User: The target is a DUF6922 domain-containing protein from Candidatus Shapirobacteria: MLKQATVWSKSVGKLDKNKDKEYIVNQVLMYGSLGEIADLKQSYGIDEIKRIFVEKPSQIYSKPAFNLIKNIILKINADLDMGRYIKSVY

The starting design is an 88-residue minibinder: SEAEKLKKKVLKEKKEIKKIIKEIKKMLSKDDEEIKEFLKVVKKKLKHILSEKVKGMSEEEKVEYFEDTLEFLEDTKEYLKKILKEKQ

Modelled complex:
């Protein structure tokens, strides 16, 4: 059981930084602290993180988290369809 | 050092944000669930901002981290002040 891995719900030993990059970015942006996001920036660079957030989002975000991440953390000015981001409940 | 000056500013701003959050919470009702969720998200991002990982960074990495963190705190404080003003 992983301690301190609040952003890693999947087994860490099974994650590949290249193959699972999209999953890792979305999980860290939604669930991670600023320190964990800083590690993400060192691993992938801010431009790749922005690209994944825009082009390959997961539907795991709440509305307030989406807005904080888009506008304050990543500072993306483009119009984004919030429906691609918000967790769906059936 | 530059990193230590920025760290002190980060800690000062974090304290200010915590005070503003307390003031907002006094004014919340059942209808304010989106504001409550926003506050939880902010608190999550601020958790452990002075972790062991940060202490192990180079001087240059610390400066960048604290500058980015300070910008986040300043922008978030502006938004929280707007929420507080609207609830008053």
């Amino acid at each position: 059981m992983l301690k301190q891995a609040t952003v890693w719900s999947k087994s860490v030993g099974k994650l590949d930084k290249n193959k699972d990059k999209e999953y890792i970015v979305n999980q860290v942006l939604m669930y991670g602290s600023l320190g964990e996001i800083a590690d993400l920036k060192q691993s992938y660079g801010i431009d790749e993180i922005k690209r994944i957030f825009v082009e390959k989002p997961s539907q795991i975000y709440s509305k307030p988290a989406f807005n904080l991440i888009k506008n304050i953390i990543l500072k993306i000015n483009a119009d984004l369809d919030m429906g691609r981001y918000i967790k769906s409940v059936y | 050092s530059e990193a230590e000056k920025l760290k002190k500013k980060v800690l000062k701003e974090k304290k200010e944000i915590k005070k503003i959050i307390k003031e907002i919470k006094k004014m919340l009702s059942k209808d304010d669930e989106e504001i409550k969720e926003f506050l939880k998200v902010v608190k999550k991002k601020l958790k452990h901002i002075l972790s062991e990982k940060v202490k192990g960074m180079s001087e240059e990495e610390k400066v960048e981290y604290f500058e980015d963190t300070l910008e986040f705190l300043e922008d978030t404080k502006e938004y929280l002040k707007k929420i507080l003003k609207e609830k008053q």

What does the site look like?

Expert: It is mostly helical. Target L34, I37, P64, L68, I72 and I73 offer a nonpolar surface, bordered by charged D39, K41 and K75. The binder meets it mainly with its second and fourth helices. All structures and binding effects here are computed predictions, not experimental measurements.

User: What does the first step, K45W, do?

Expert: Predicted binding is much weaker. K45, in the binder's second helix, hydrogen-bonds to the backbone of target L29, M30, G32 and L34, and rests against L34, I37 and I73. Tryptophan leaves no reliable binding arrangement, probably because its ring cannot reproduce the bonds of lysine's ammonium group. The starting design stays.

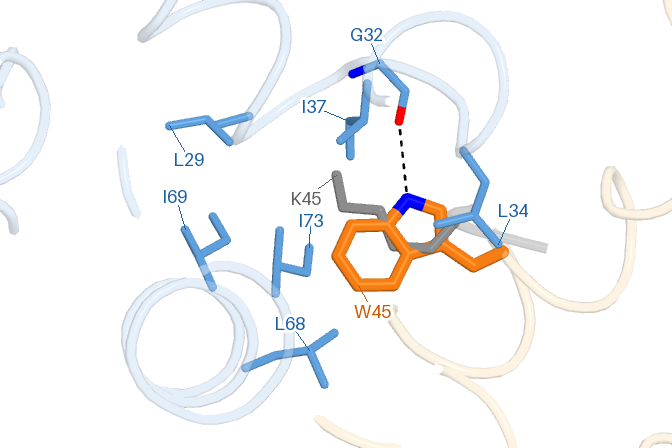
K45W near target L29, G32 and L34, with the old side chain gray, the new one orange and target residues blue. Here and below, any dashes link polar atoms that lie close in one sampled model; the text follows the consensus of the predictions, so the two can differ.

User: And E37D, in the same helix?

Expert: This substitution is predicted to improve binding greatly, and it becomes the running best. E37 lies against target P64, which the shorter aspartate only grazes. Binder V41 gains contact with that proline, and binder V42 and K45 reach target L68, while some other contacts lapse. The helix may settle better, though the contacts do not clearly explain so large a gain.

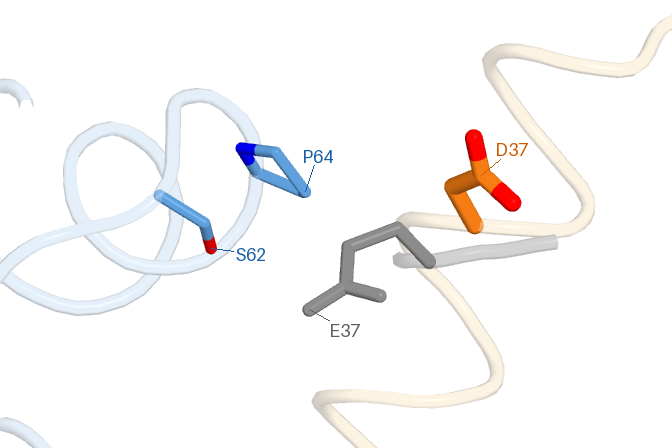
E37D beside target S62 and P64.

User: With D37 carried forward, what about E71Q and D75I?

Expert: Predicted binding is reduced, so neither stays. Both acids, in the binder's fourth helix, form salt bridges with target K75. Glutamine retains a hydrogen bond to it and isoleucine touches target I72, which apparently fails to compensate for the lost charge pairing.

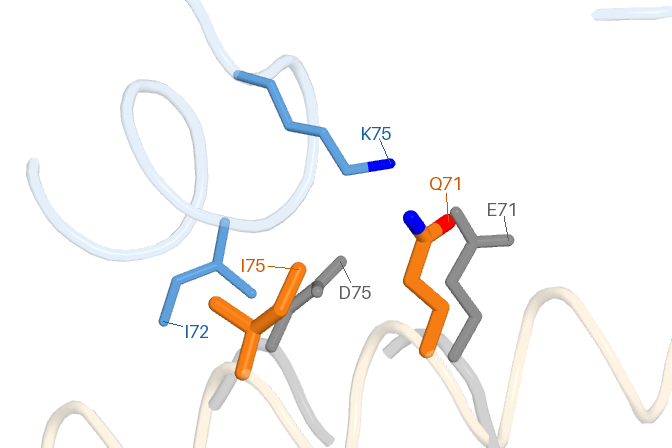
E71Q and D75I with target I72 and K75.

User: How do K45Q and I49F fare?

Expert: The pair is predicted to be very harmful and is dropped. Binder K45 and loop residue I49 both contact target L34 beforehand; afterward, the binder's placement is uncertain. Losing lysine's charge or crowding the loop with a ring could each be responsible.

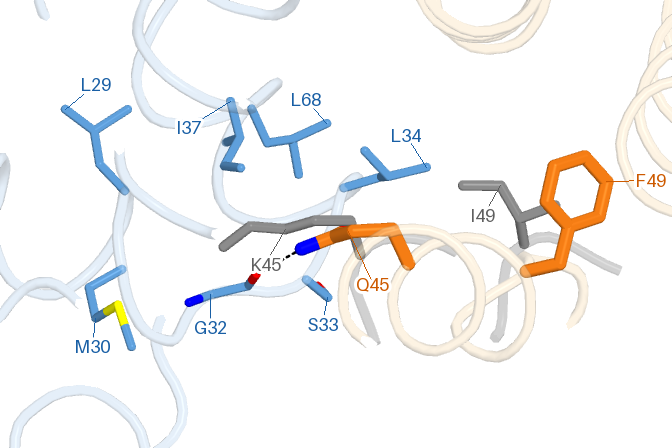
K45Q and I49F near target L29, M30, G32 and L34.

User: What about K45L with D75E?

Expert: Predicted binding is far weaker, so the running best stands. No dependable complex emerges. Glutamate keeps the charge that pairs with target K75, whereas leucine's side chain cannot hydrogen-bond to the target backbone, making K45L the likelier cause.

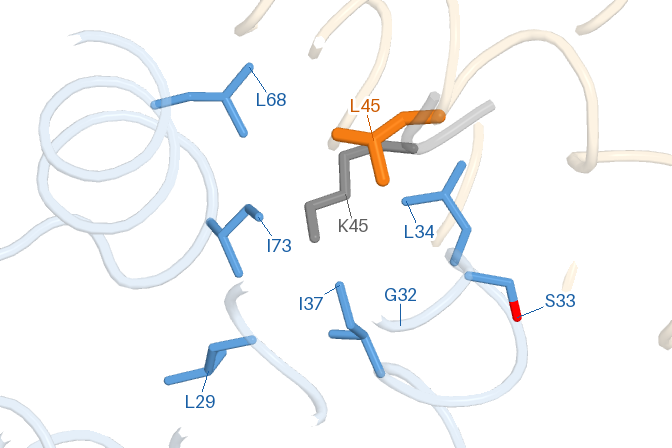
K45L near target G32, L34 and I37.

User: Does G56K, in the third helix, matter?

Expert: Predicted binding is essentially unchanged, and glycine stays. Neither residue holds a steady contact with the target. Elsewhere, binder H48 replaces I49 against target L34, with no evident benefit.

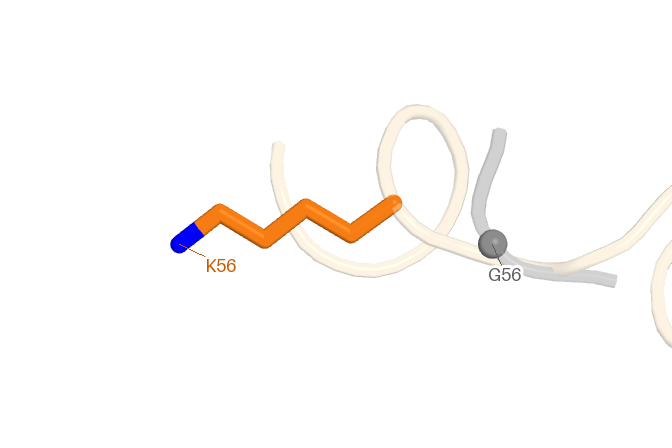
G56K, with no target residue close enough to be drawn.

User: What happens with K45E and F72S?

Expert: They are predicted to impair binding severely and are discarded. Binder F72, in the fourth helix, sits against target L34, L68, I72 and I73; the variant has no trustworthy placement. Serine is probably too small and polar for that patch, and glutamate would face backbone oxygens that suit lysine. This step cannot separate the effects.

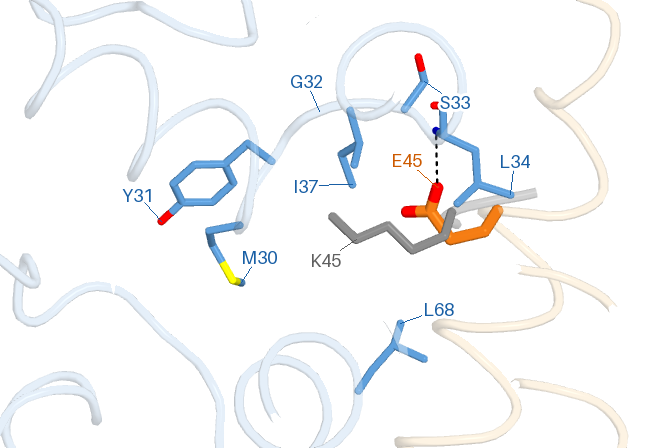
K45E near target M30, G32 and L34.

User: And E71L alone?

Expert: It is predicted to be harmless, but brings no gain and is not kept. The salt bridge to target K75 disappears, and leucine finds no lasting partner. Binder D75 may suffice there, which hints that the earlier E71Q and D75I pair suffers from losing D75 or both acids together.

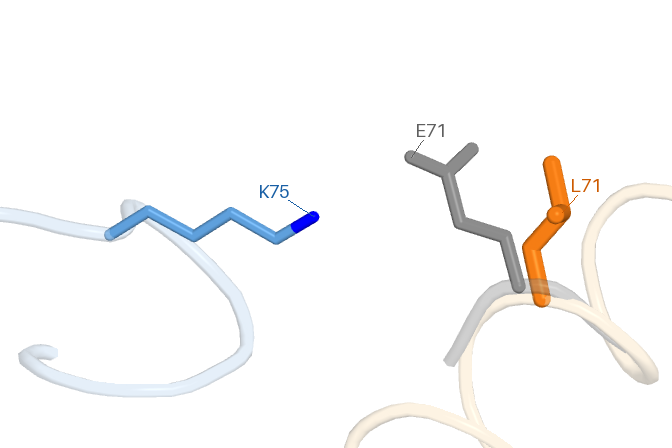
E71L beside target K75.

User: What does V41S do?

Expert: Predicted binding is sharply reduced, so valine stays. From the binder's second helix, V41 covers target P64 and A65; with serine, the binder cannot be placed reliably. A small hydroxyl group is presumably a poor match for that nonpolar surface.

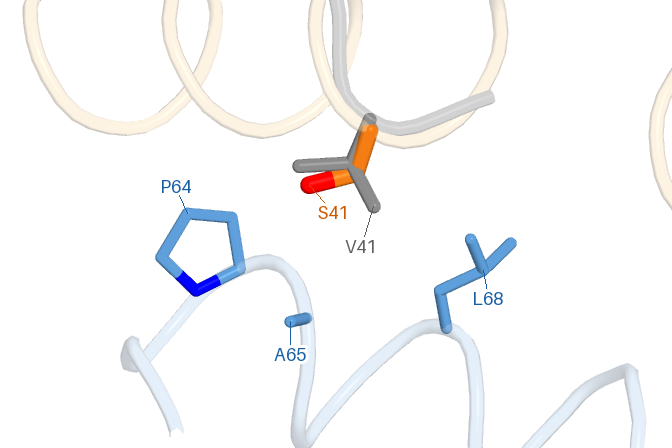
V41S with target P64, A65 and L68.

User: How about H48D with F72H?

Expert: This step is predicted to be highly damaging and is rejected. In the binder's loop, H48 only brushes target K3, while D48 forms a salt bridge with it. Binder H72 hydrogen-bonds to target K41 and the I72 backbone and still touches I73, but loses phenylalanine's packing against L34, L68 and I72. The new polar bonds seem unable to replace that nonpolar coverage.

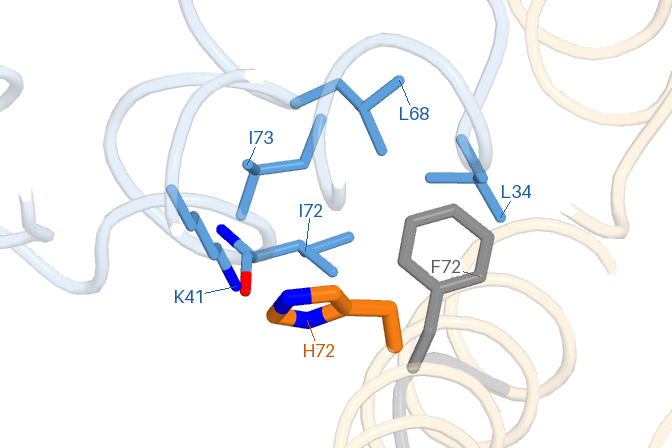
F72H among target L34, K41, L68, I72 and I73.

User: And H48D with K45V?

Expert: Predicted binding is again much weaker, and neither is retained. The complex is too uncertain to tell whether aspartate reaches target K3. Valine lacks lysine's reach and charged tip, a plausible cause, although H48D may contribute.

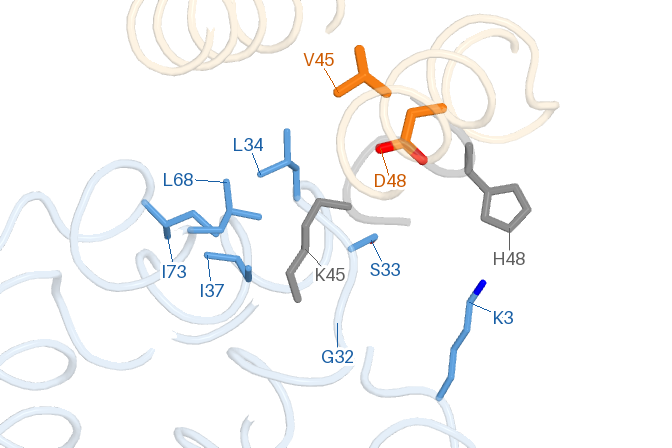
K45V and H48D laid onto the earlier design's pose, near target K3, G32 and L34.

User: What comes of V42K?

Expert: It is predicted to impair binding greatly, so V42 remains. This second-helix valine touches target L68, and the lysine variant finds no convincing fit. A long, charged side chain is probably hard to accommodate beside that leucine.

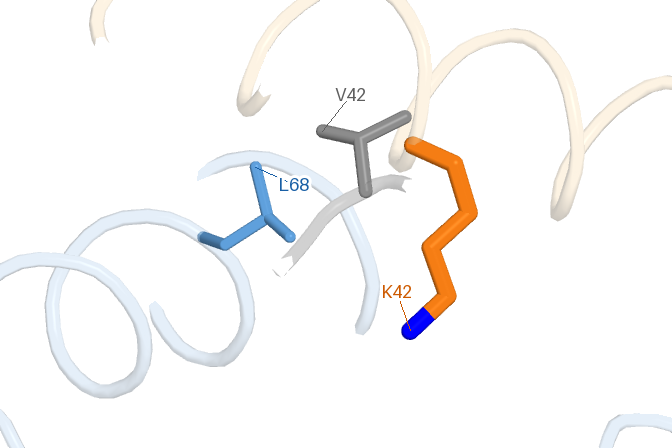
V42K beside target L68.

User: What about E34Y with Y79I?

Expert: Predicted binding is stronger, and both join D37 in the running best. In the second helix, E34 hardly reaches target K63, whereas tyrosine lies against target K63 and P64 and hydrogen-bonds to N67. In the fourth, isoleucine keeps Y79's contact with target I72 but gives up target N71. The new tyrosine contacts could explain the gain, but neither substitution is tested alone.

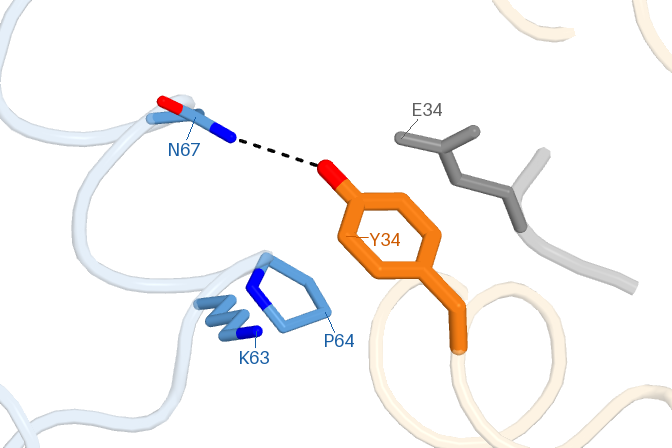
E34Y with target K63, P64 and N67.

User: How does K44V fare on that design?

Expert: It is predicted to be tolerated, with no advantage, so it is left out. Binder K44 leans on target Y31, while valine merely skims target Y31, G32 and S33. The salt bridge from binder D68 to target K41 also goes, suggesting that neither contact is essential.

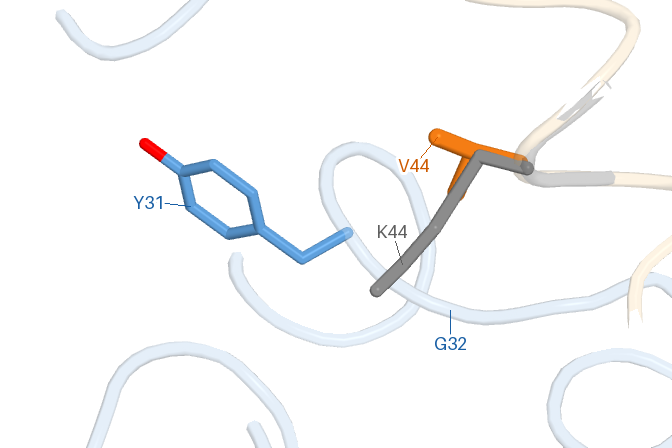
K44V beside target Y31 and G32.

User: And K45R with T76I?

Expert: Together they are predicted to be very damaging, and the running best holds. Binder T76 only grazes target L68 and I72, and the variant gives no reliable contacts to compare. Arginine keeps the positive charge, but its broad tip may not fit lysine's place against the target backbone. T76I could also play a part.

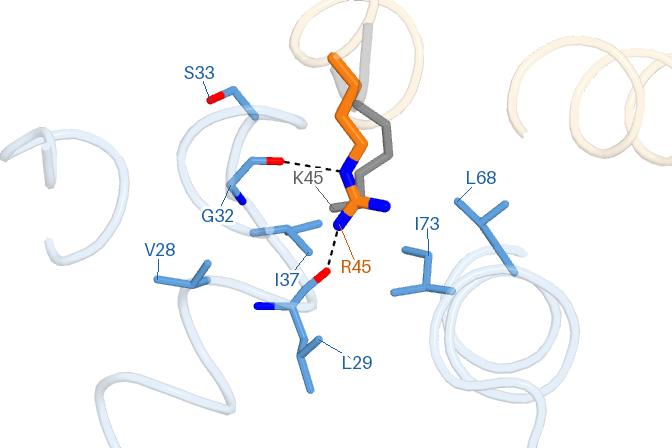
K45R near target V28, L29, G32 and I37.

User: What do F38D and K47Q do?

Expert: Predicted binding is greatly reduced, and both are set aside. Binder F38, in the second helix, covers target P64 and L68, while loop residue K47 scarcely meets target S33. The variant has no well-defined placement, most plausibly because a charge replaces a ring on a nonpolar surface.

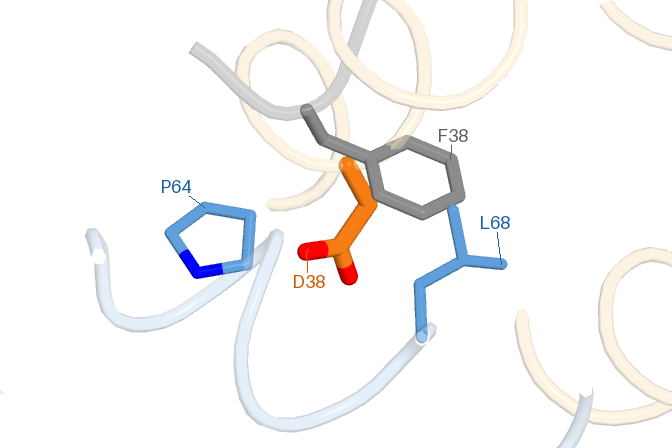
F38D with target P64 and L68.

User: Which design is best overall?

Expert: The one carrying E34Y, E37D and Y79I. Its predicted binding is much stronger than the starting design's, and its interface is modelled with confidence. Its sequence is: SEAEKLKKKVLKEKKEIKKIIKEIKKMLSKDDEYIKDFLKVVKKKLKHILSEKVKGMSEEEKVEYFEDTLEFLEDTKEILKKILKEKQ

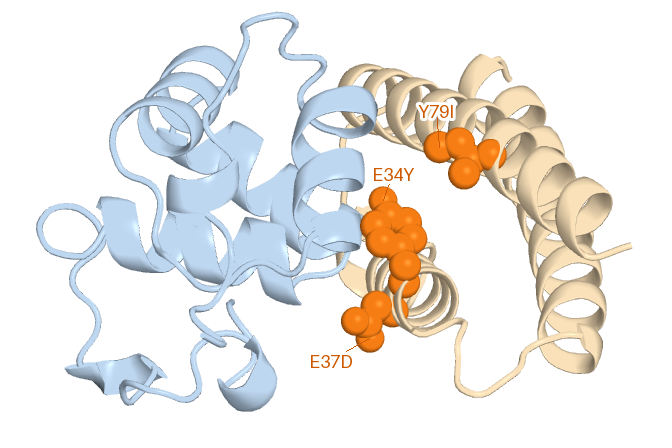
The final complex, with the target pale blue, the binder pale orange and the side chains that differ from the start as orange spheres.

User: So what does this target want from a binder?

Expert: The predictions favor lysine at binder position 45, bonding to the backbone of target L29, M30 and G32. Every variant replacing it fares much worse, although only K45W changes it alone. They also favor nonpolar side chains over the target's L34, P64, L68 and I72 surface: binder V41 and V42 on the evidence of single substitutions, and F38 and F72 on that of paired ones.

Around this core, they prefer aspartate to glutamate at binder position 37, and favor Y34 together with I79. Keeping an acid near target K75, such as binder D75, appears useful, while binder positions 44, 56 and 71 accept the changes tried. The predictions argue against replacing K45 or putting polar or charged groups on the nonpolar face, even where they add hydrogen bonds.